# Fitting a minibinder to a DUF86 domain-containing protein

How can a binder cover greasy side chains while accommodating the charges beside them? This site on a DUF86 domain-containing protein from Cyanophyceae mixes valine, leucine and isoleucine with acidic, basic and neutral polar groups, which pay a price for losing water unless they find new partners.

Target sequence: MQNNDRDTASLWDMLRAIQHIQEFTSGLTETGYLDSLLIQRAVERELEILGEAARRVSTEFQQAHPEIDWRNTIGLRNVIAHRYDQVDQEIVWRIVVSVLPTLREQLESLIQER

Starting minibinder, 85 residues: MRDEVKAQMRRKLRELENAGGSEEQLREFRAFKREFMGEADRTQERAEAGGSEEAEERAAEDYRILAAVFFMVFTAFLWRVRNAQ

This is the structural model for those sequences.
């Protein structure tokens, strides 16, 4: 109970970051994403926001919802920016199209249950 | 390492089959698995060509990143199989 308001706020921050990414990439192909530095920078920033918000979710909540990959979500900055401080945009695109839609649905469900 | 990663990928495909994945879902995951198996091979090739401590450290990081992304995608596929109609 004590962490309930903080966890709920953090889940909303995660969801909002994903919604922004999906808005920014709406209608893009992989080639279109790889050709747009502006969109790439915006997506990178939102992924960092997503990971920071996930880190603020209590350990108790994370343990109760193992369907979310908390460790890798919290570590998204390390996943996207690790190679020589350069971001691998093909990996970022894979996360955007193959991971984020599911994570969004999971977050929406968890927020509705509260 | 490479062979362990590939064995893990095959096990994850079986998990999706056992969870009742549709033919379309399984076909999609197989294509993803092939992509990641190829990247694991290229990572090994780069490490062997480098031949330095720095090249080995880079390869270890690359395998860790590859494993993390593969697992995130697998987890997303599994959840969708379990929650899809």
């Amino acid at each position: 109970m004590q962490n309930n308001d903080r966890d709920t706020a953090s889940l909303w921050d995660m969801l909002r970051a994903i919604q922004h990414i999906q808005e920014f990439t709406s209608g893009l192909t992989e080639t279109g994403y790889l050709d747009s530095l502006l969109i790439q920078r915006a997506v990178e920033r939102e992924l960092e926001i997503l990971g920071e918000a996930a880190r603020r979710v209590s350990t108790e909540f994370q343990q109760a919802h193992p369907e979310i990959d908390w460790r890798n979500t919290i570590g998204l900055r390390n996943v996207i920016a690790h190679r020589y401080d350069q971001v691998d945009q093909e990996i970022v695109w894979r996360i955007v199209v193959s991971v984020l839609p599911t994570l969004r649905e999971q977050l929406e469900s968890l927020i509705q249950e509260r | 390492m490479r062979d362990e990663v590939k064995a893990q990928m095959r096990r994850k495909l079986r998990e999706l089959e056992n969870a009742g994945g549709s033919e379309e879902q399984l076909r999609e995951f197989r294509a993803f698995k092939r992509e990641f198996m190829g990247e694991a091979d290229r990572t090994q090739e780069r490490a062997e060509a480098g031949g330095s401590e720095e090249a080995e450290e880079r390869a270890a990081e690359d395998y860790r990143i590859l494993a993390a992304v593969f697992f995130m995608v697998f987890t997303a596929f599994l959840w969708r199989v379990r929650n899809a109609q």

All structures and binding changes here come from computer predictions, with nothing measured in the lab. Each variant is built on the current lead, the best design so far, and compared with it. Mutated positions always belong to the binder.

## Where binder helices 2 and 3 meet the target

In the starting design, E35 forms a salt bridge with target R94, R46 sits near the like-charged target R83, and V69 grazes target V79, I91 and R94. Is there any binding penalty from E to R at position 35, R to L at 46 and V to I at 69?

Prediction: Yes, a large one. R35 pairs with target E30 and E90, L46 makes no lasting contact, and I69 rests against target V79, I91 and I95. Binder D62, F71 and W79 each lose a contact, suggesting that the fit shifts.

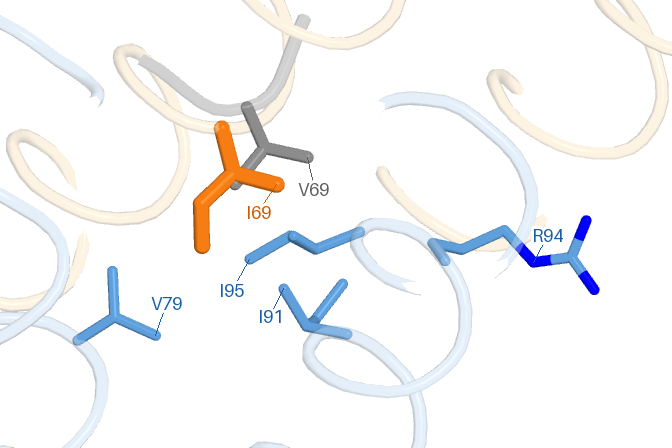
V to I at position 69, with the old side chain gray, the new one orange, and target V79, I91, R94 and I95 blue. Each close-up shows one of several predicted models, with close polar atoms joined by dashes; the text goes by what most predictions agree on, which may be fewer bonds.

F32 lies against target R94, R58 brushes target Y84, and F71 leans on target D69. If the current lead acquires F to R at position 32, R to P at 58 and F to I at 71, which way does binding move?

Prediction: Sharply downward, most likely. P58 meets target R83, but R32 and I71 hardly reach the target, and binder E35 loses its salt bridge. Lost aromatic packing and a proline within a helix may both contribute.

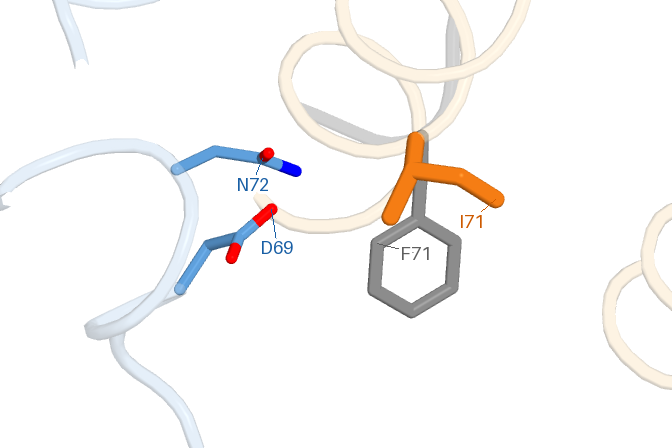
F to I at position 71, beside target D69 and N72.

R64 has no regular partner, while A76 sits against target T102. Is a variant with R to S at position 64 and A to Y at 76 a stronger or weaker binder?

Prediction: Much weaker. No reliable bound arrangement emerges. Tyrosine may be too bulky for alanine's place, though its effect is not isolated.

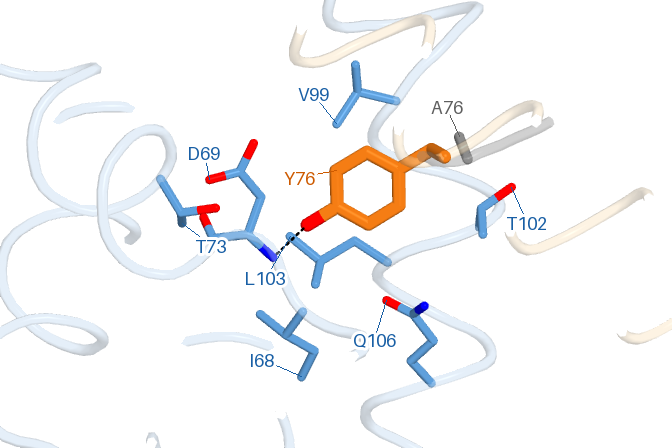
A to Y at position 76, among target V99, T102, L103 and Q106.

F32 touches target R94, E61 hydrogen-bonds to target H82, and A68 skims target N72 and V79. What would you expect from F to V at position 32, E to A at 61 and A to R at 68?

Prediction: Expect roughly unchanged binding. V32 keeps its partner and A61 lets go. R68 hydrogen-bonds to target N72 but approaches the positive target R71, so gains and losses may cancel.

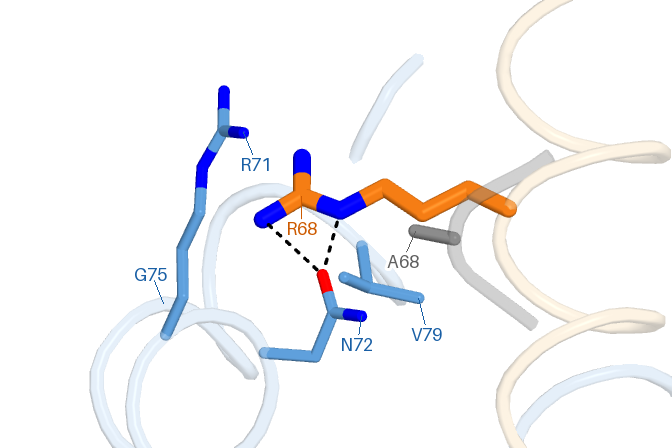
A to R at position 68, near target R71, N72 and V79.

## Along binder helix 3 and back to helix 2

The ring of F71 lies against the acidic target D69. Does F to N at position 71 carry any binding penalty?

Prediction: None; it brings a gain, and this variant becomes the current lead. N71 hydrogen-bonds to target D69, while binder A68 and T75 settle against target N72 and D69, respectively. A small amide probably suits the carboxylate better than a greasy ring does.

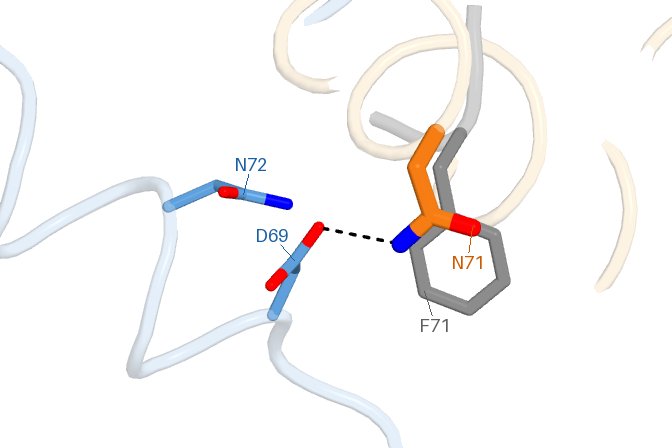
F to N at position 71, beside target D69 and N72.

I65 touches target V79 and H82, M72 nestles among target D69, N72, T73, L76 and V99, and W79 spans target E67, T102, E105 and Q106. Where does binding go with I to T at position 65, M to N at 72 and W to S at 79?

Prediction: Most likely far down. The binder finds no convincing placement, plausibly because three hydrophobic side chains become smaller and polar at once.

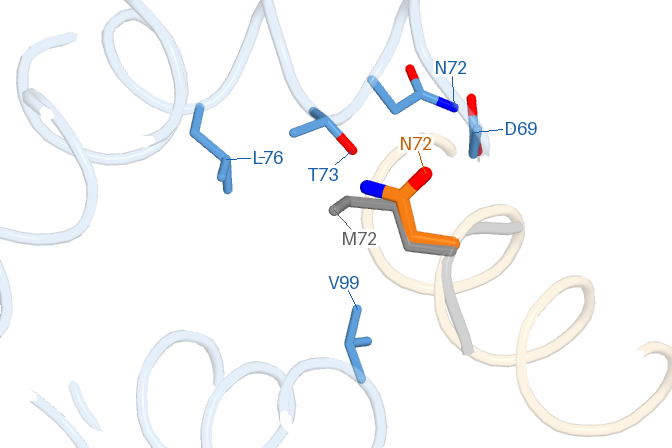
M to N at position 72, overlaid on the earlier design's pose, with target D69, N72, T73, L76 and V99.

R58 has no stable contact here, D62 grazes target H82, and A76 meets target T102. Do R to H at position 58, D to P at 62 and A to L at 76 make a stronger or weaker binder?

Prediction: Far weaker. With no dependable complex, contacts cannot explain the result. Proline may disrupt helix 3, and leucine may crowd the space alanine fits.

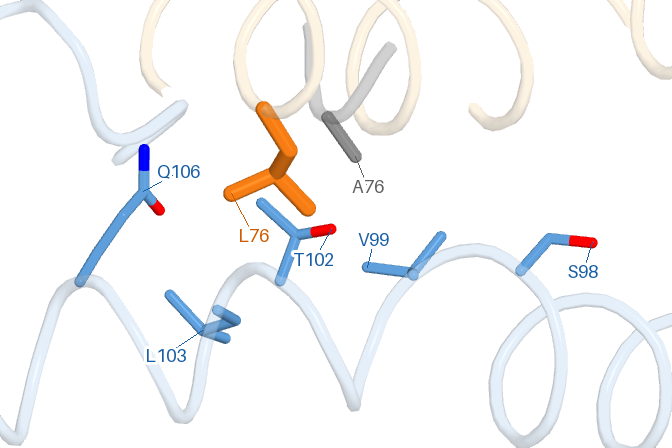
A to L at position 76, near target S98, V99 and T102.

E28 and R34 lack consistent target partners, whereas W79 covers target E67, T102, E105 and Q106. What should follow from E to R at position 28, R to D at 34 and W to N at 79?

Prediction: Expect much weaker binding. The bound geometry is uncertain. Losing tryptophan's broad surface is a likely cause, although the charge reversals could also unsettle helix 2.

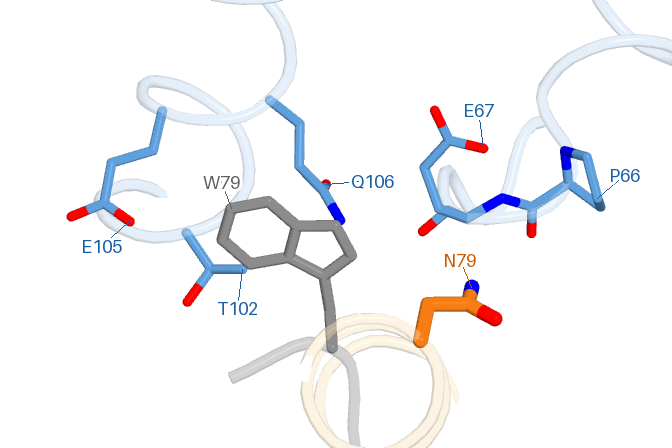
W to N at position 79, with target E67, T102, E105 and Q106.

## Around the target's loop and adjoining helices

E39 sits near the like charges of target D88 and E90, and N83 has no steady partner. Is there a binding cost to E to K at position 39 and N to K at 83?

Prediction: No, binding improves, and both mutations join N71 in the current lead. K39 forms salt bridges with target D88 and E90 and touches target I91, while K83 pairs with target E105. Better charge matching probably helps, but neither lysine can take sole credit.

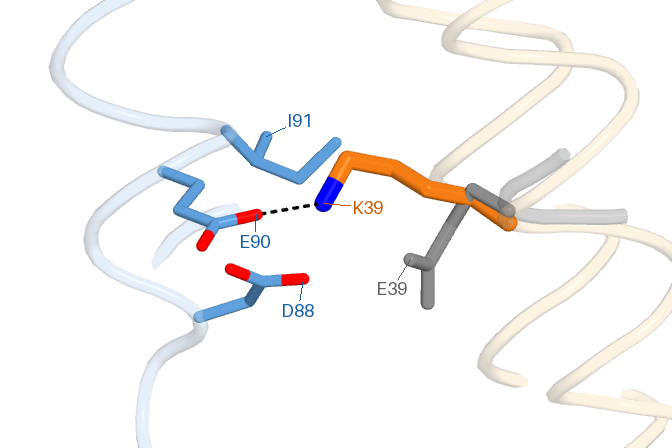
E to K at position 39, with target D88, E90 and I91.

R58 now rests on target Y84, and I65 on target V79. Suppose the current lead takes R to E at position 58 and I to R at 65: which way does binding move?

Prediction: Probably nowhere. E58 forms a salt bridge with target R83, and R65 hydrogen-bonds to the backbone of target N78 and A81. Binder K39 loses target D88 and I91, perhaps offsetting those gains.

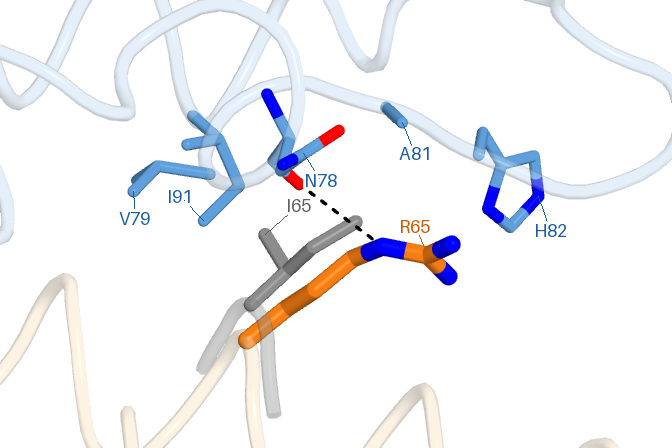
I to R at position 65, near target N78, V79 and A81.

I65 contacts target V79, M72 sits among target D69, N72, L76 and V99, and W79 covers the patch around target T102. Is binding stronger or weaker with I to W at position 65, M to V at 72 and W to S at 79?

Prediction: Much weaker. W65 gains broad packing and backbone hydrogen bonds, but V72 reaches only target N72 and V79, and S79 only hydrogen-bonds to target Q106. The additions apparently cannot replace the packing of methionine and the original tryptophan.

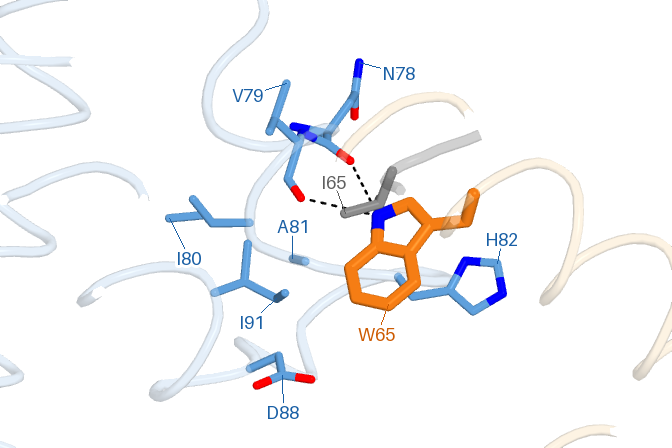
I to W at position 65, among target N78, V79, A81, H82 and I91.

E61 touches target Y84, and V73 fits against target R94, S98 and V99. What would you expect from E to L at position 61 and V to E at 73?

Prediction: Probably a steep loss of binding. L61 disengages, while E73 gains a salt bridge to target R94 and a hydrogen bond to target S98. Binder F36 loses its hold on target I91 and R94, so the polar links may come at the expense of nearby packing.

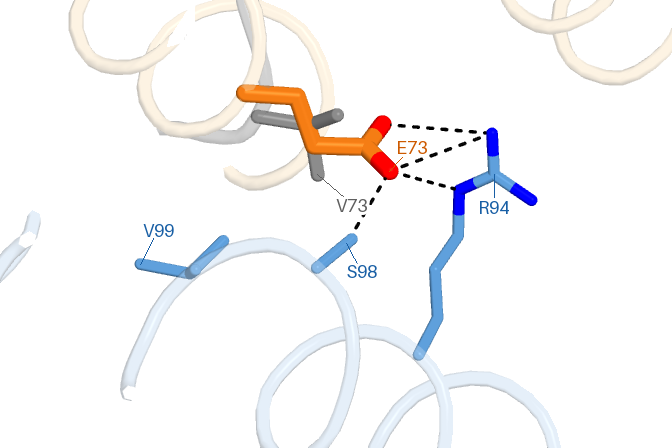
V to E at position 73, with target R94, S98 and V99.

Return to R58, on target Y84, and I65, on target V79. Any binding penalty from R to M at position 58 and I to K at 65?

Prediction: None, and no bonus either. M58 lies against target R83, and K65 hydrogen-bonds to the backbone of target A81. This region seems able to trade one contact for another.

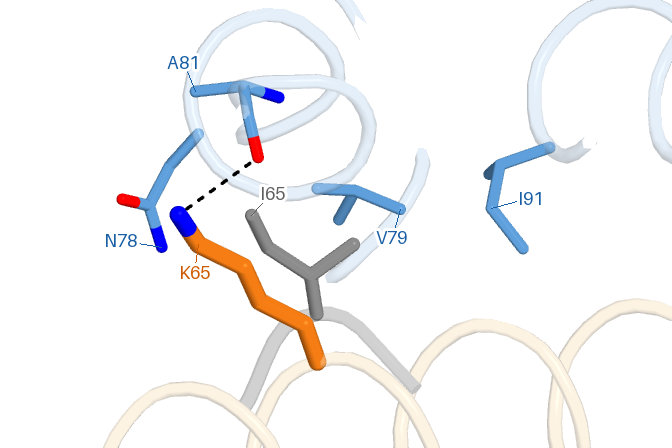
I to K at position 65, near target N78, V79 and A81.

K39 bridges target D88 and E90 and touches target I91, while R58 meets target Y84. In which direction would K to I at position 39 and R to D at 58 send binding?

Prediction: A long way down, most likely. I39 only brushes target I91, and D58 scarcely reaches target R83. Removing positive charges near the target's acidic groups is a plausible cause.

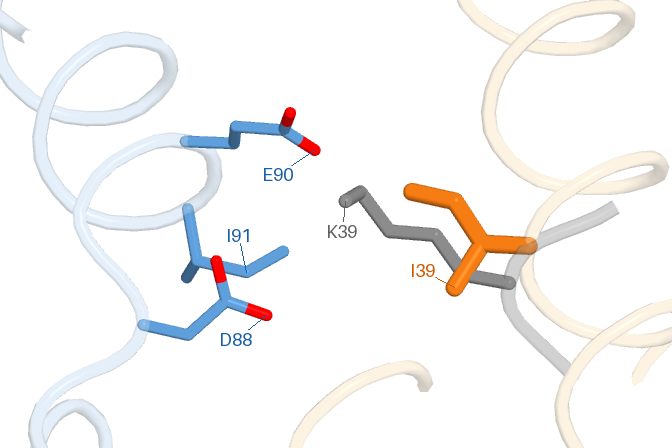
K to I at position 39, with target D88, E90 and I91.

F36 lies on target I91 and R94, K39 pairs with target D88 and E90, and W79 covers target T102 and its neighbors. Do F to V at position 36, K to W at 39 and W to T at 79 strengthen or weaken binding?

Prediction: They weaken it greatly. W39 spreads over target V87, E90, I91 and R94, but V36 loses contact and T79 retains only target T102. One new aromatic side chain seems a poor exchange for two others and lysine's salt bridges.

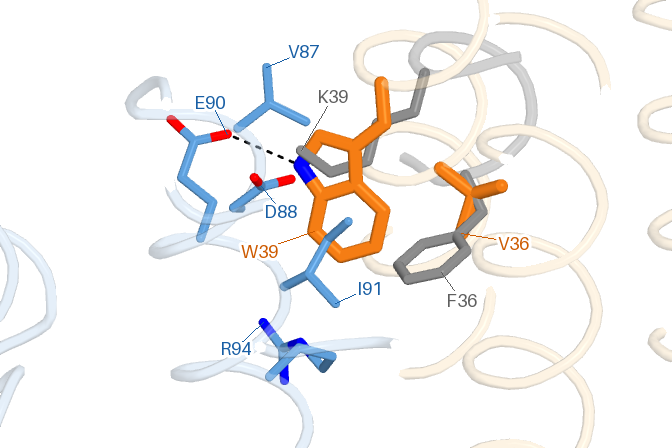
K to W at position 39 and F to V at 36, with target V87, D88, E90, I91 and R94.

F32 contacts target R94, R58 contacts target Y84, and D62 has no lasting partner. What do you expect from F to I at position 32, R to K at 58 and D to T at 62?

Prediction: Expect stronger binding, probably; all three mutations enter the current lead. I32 and K58 keep those contacts, K58 adds a salt bridge to target D85, and T62 stays unengaged. Binder L66 also reaches target I91. The new charge pair may help, though no variant tests it alone.

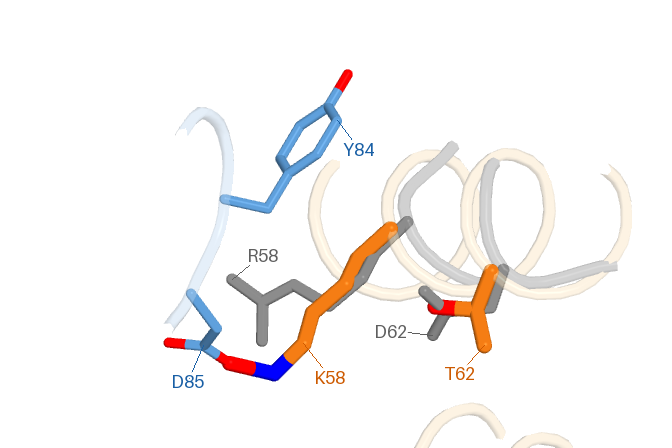
R to K at position 58 and D to T at 62, with target Y84 and D85.

## The face of the target's helices

F36 rests on target I91 and R94, M72 lies among target D69, N72, T73, L76 and V99, and R80 hydrogen-bonds to target T102. Is there a penalty for F to N at position 36, M to R at 72 and R to H at 80?

Prediction: Yes, a heavy one. No trustworthy pose remains to inspect. Placing a charge against target L76 and V99 may be costly, as may losing the phenylalanine ring.

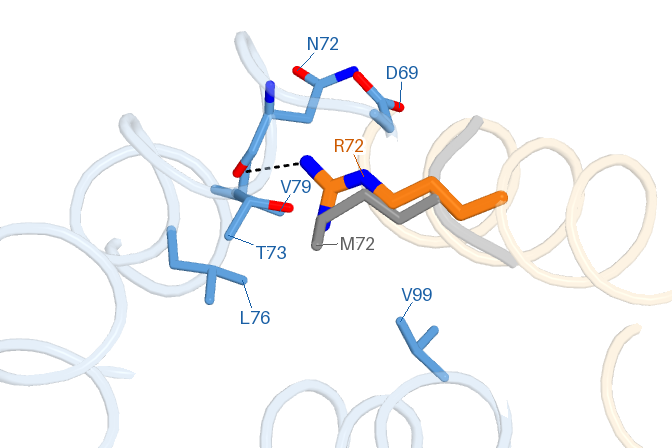
M to R at position 72, among target D69, N72, T73, L76 and V99.

F36 and M72 start from those same contacts, and E57 grazes target Y84. Where would binding move with F to L at position 36, E to M at 57 and M to Y at 72?

Prediction: Steeply downward, most likely. Y72 keeps methionine's partners, adds target I95 and hydrogen-bonds to target T73. However, L36 and M57 make no stable contact, and binder I65, A68 and V69 each lose packing. The rigid ring may displace that stretch of helix.

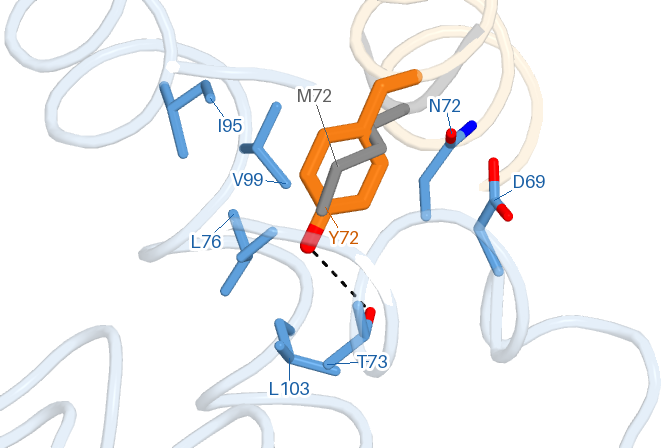
M to Y at position 72, among target T73, L76, I95 and V99.

V73 sits against target R94 and S98. Is the variant with V to Q at position 73 stronger or weaker than the current lead?

Prediction: Weaker. Q73 hydrogen-bonds to target S98 and touches target V99, but binder I32 and F36 lose their packing. As with glutamate here, a longer polar side chain appears to disturb how helix 2 meets the target.

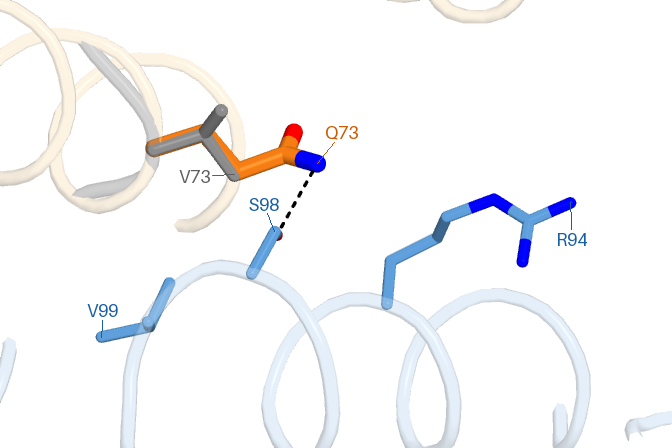
V to Q at position 73, with target R94, S98 and V99.

## The whole interface

The best design carries F to I at position 32, E to K at 39, R to K at 58, D to T at 62, F to N at 71 and N to K at 83. It is predicted to bind far better than the start, with a confidently modelled interface.

Final sequence: MRDEVKAQMRRKLRELENAGGSEEQLREFRAIKREFMGKADRTQERAEAGGSEEAEEKAAETYRILAAVFNMVFTAFLWRVRKAQ

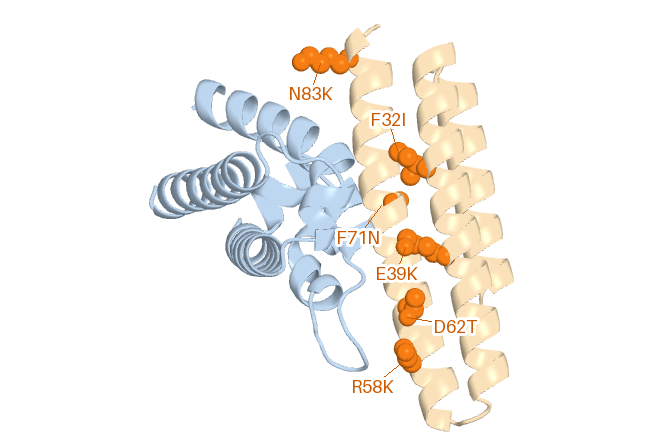
The final complex, with the target pale blue, the binder pale orange, and side chains that differ from the start as orange spheres.

The predictions favor a hydrophobic center on the binder: flexible M72 against target L76 and V99, broad W79 around target T102, aromatic F36 on target I91 and R94, and compact V69, V73 and A76. Around it they favor matched polar partners, with N71 hydrogen-bonding to target D69, K39 facing target D88 and E90, K58 facing target D85, and K83 facing target E105. Only positions 71 and 73 are changed alone, so the other preferences are less certain.

Binder position 65 appears to tolerate long, basic side chains that reach the target's backbone. The predictions argue against prolines in helix 3, bulk at 76, longer polar side chains at 73, and replacing F36, M72 or W79, even when the substitute offers a new hydrogen bond.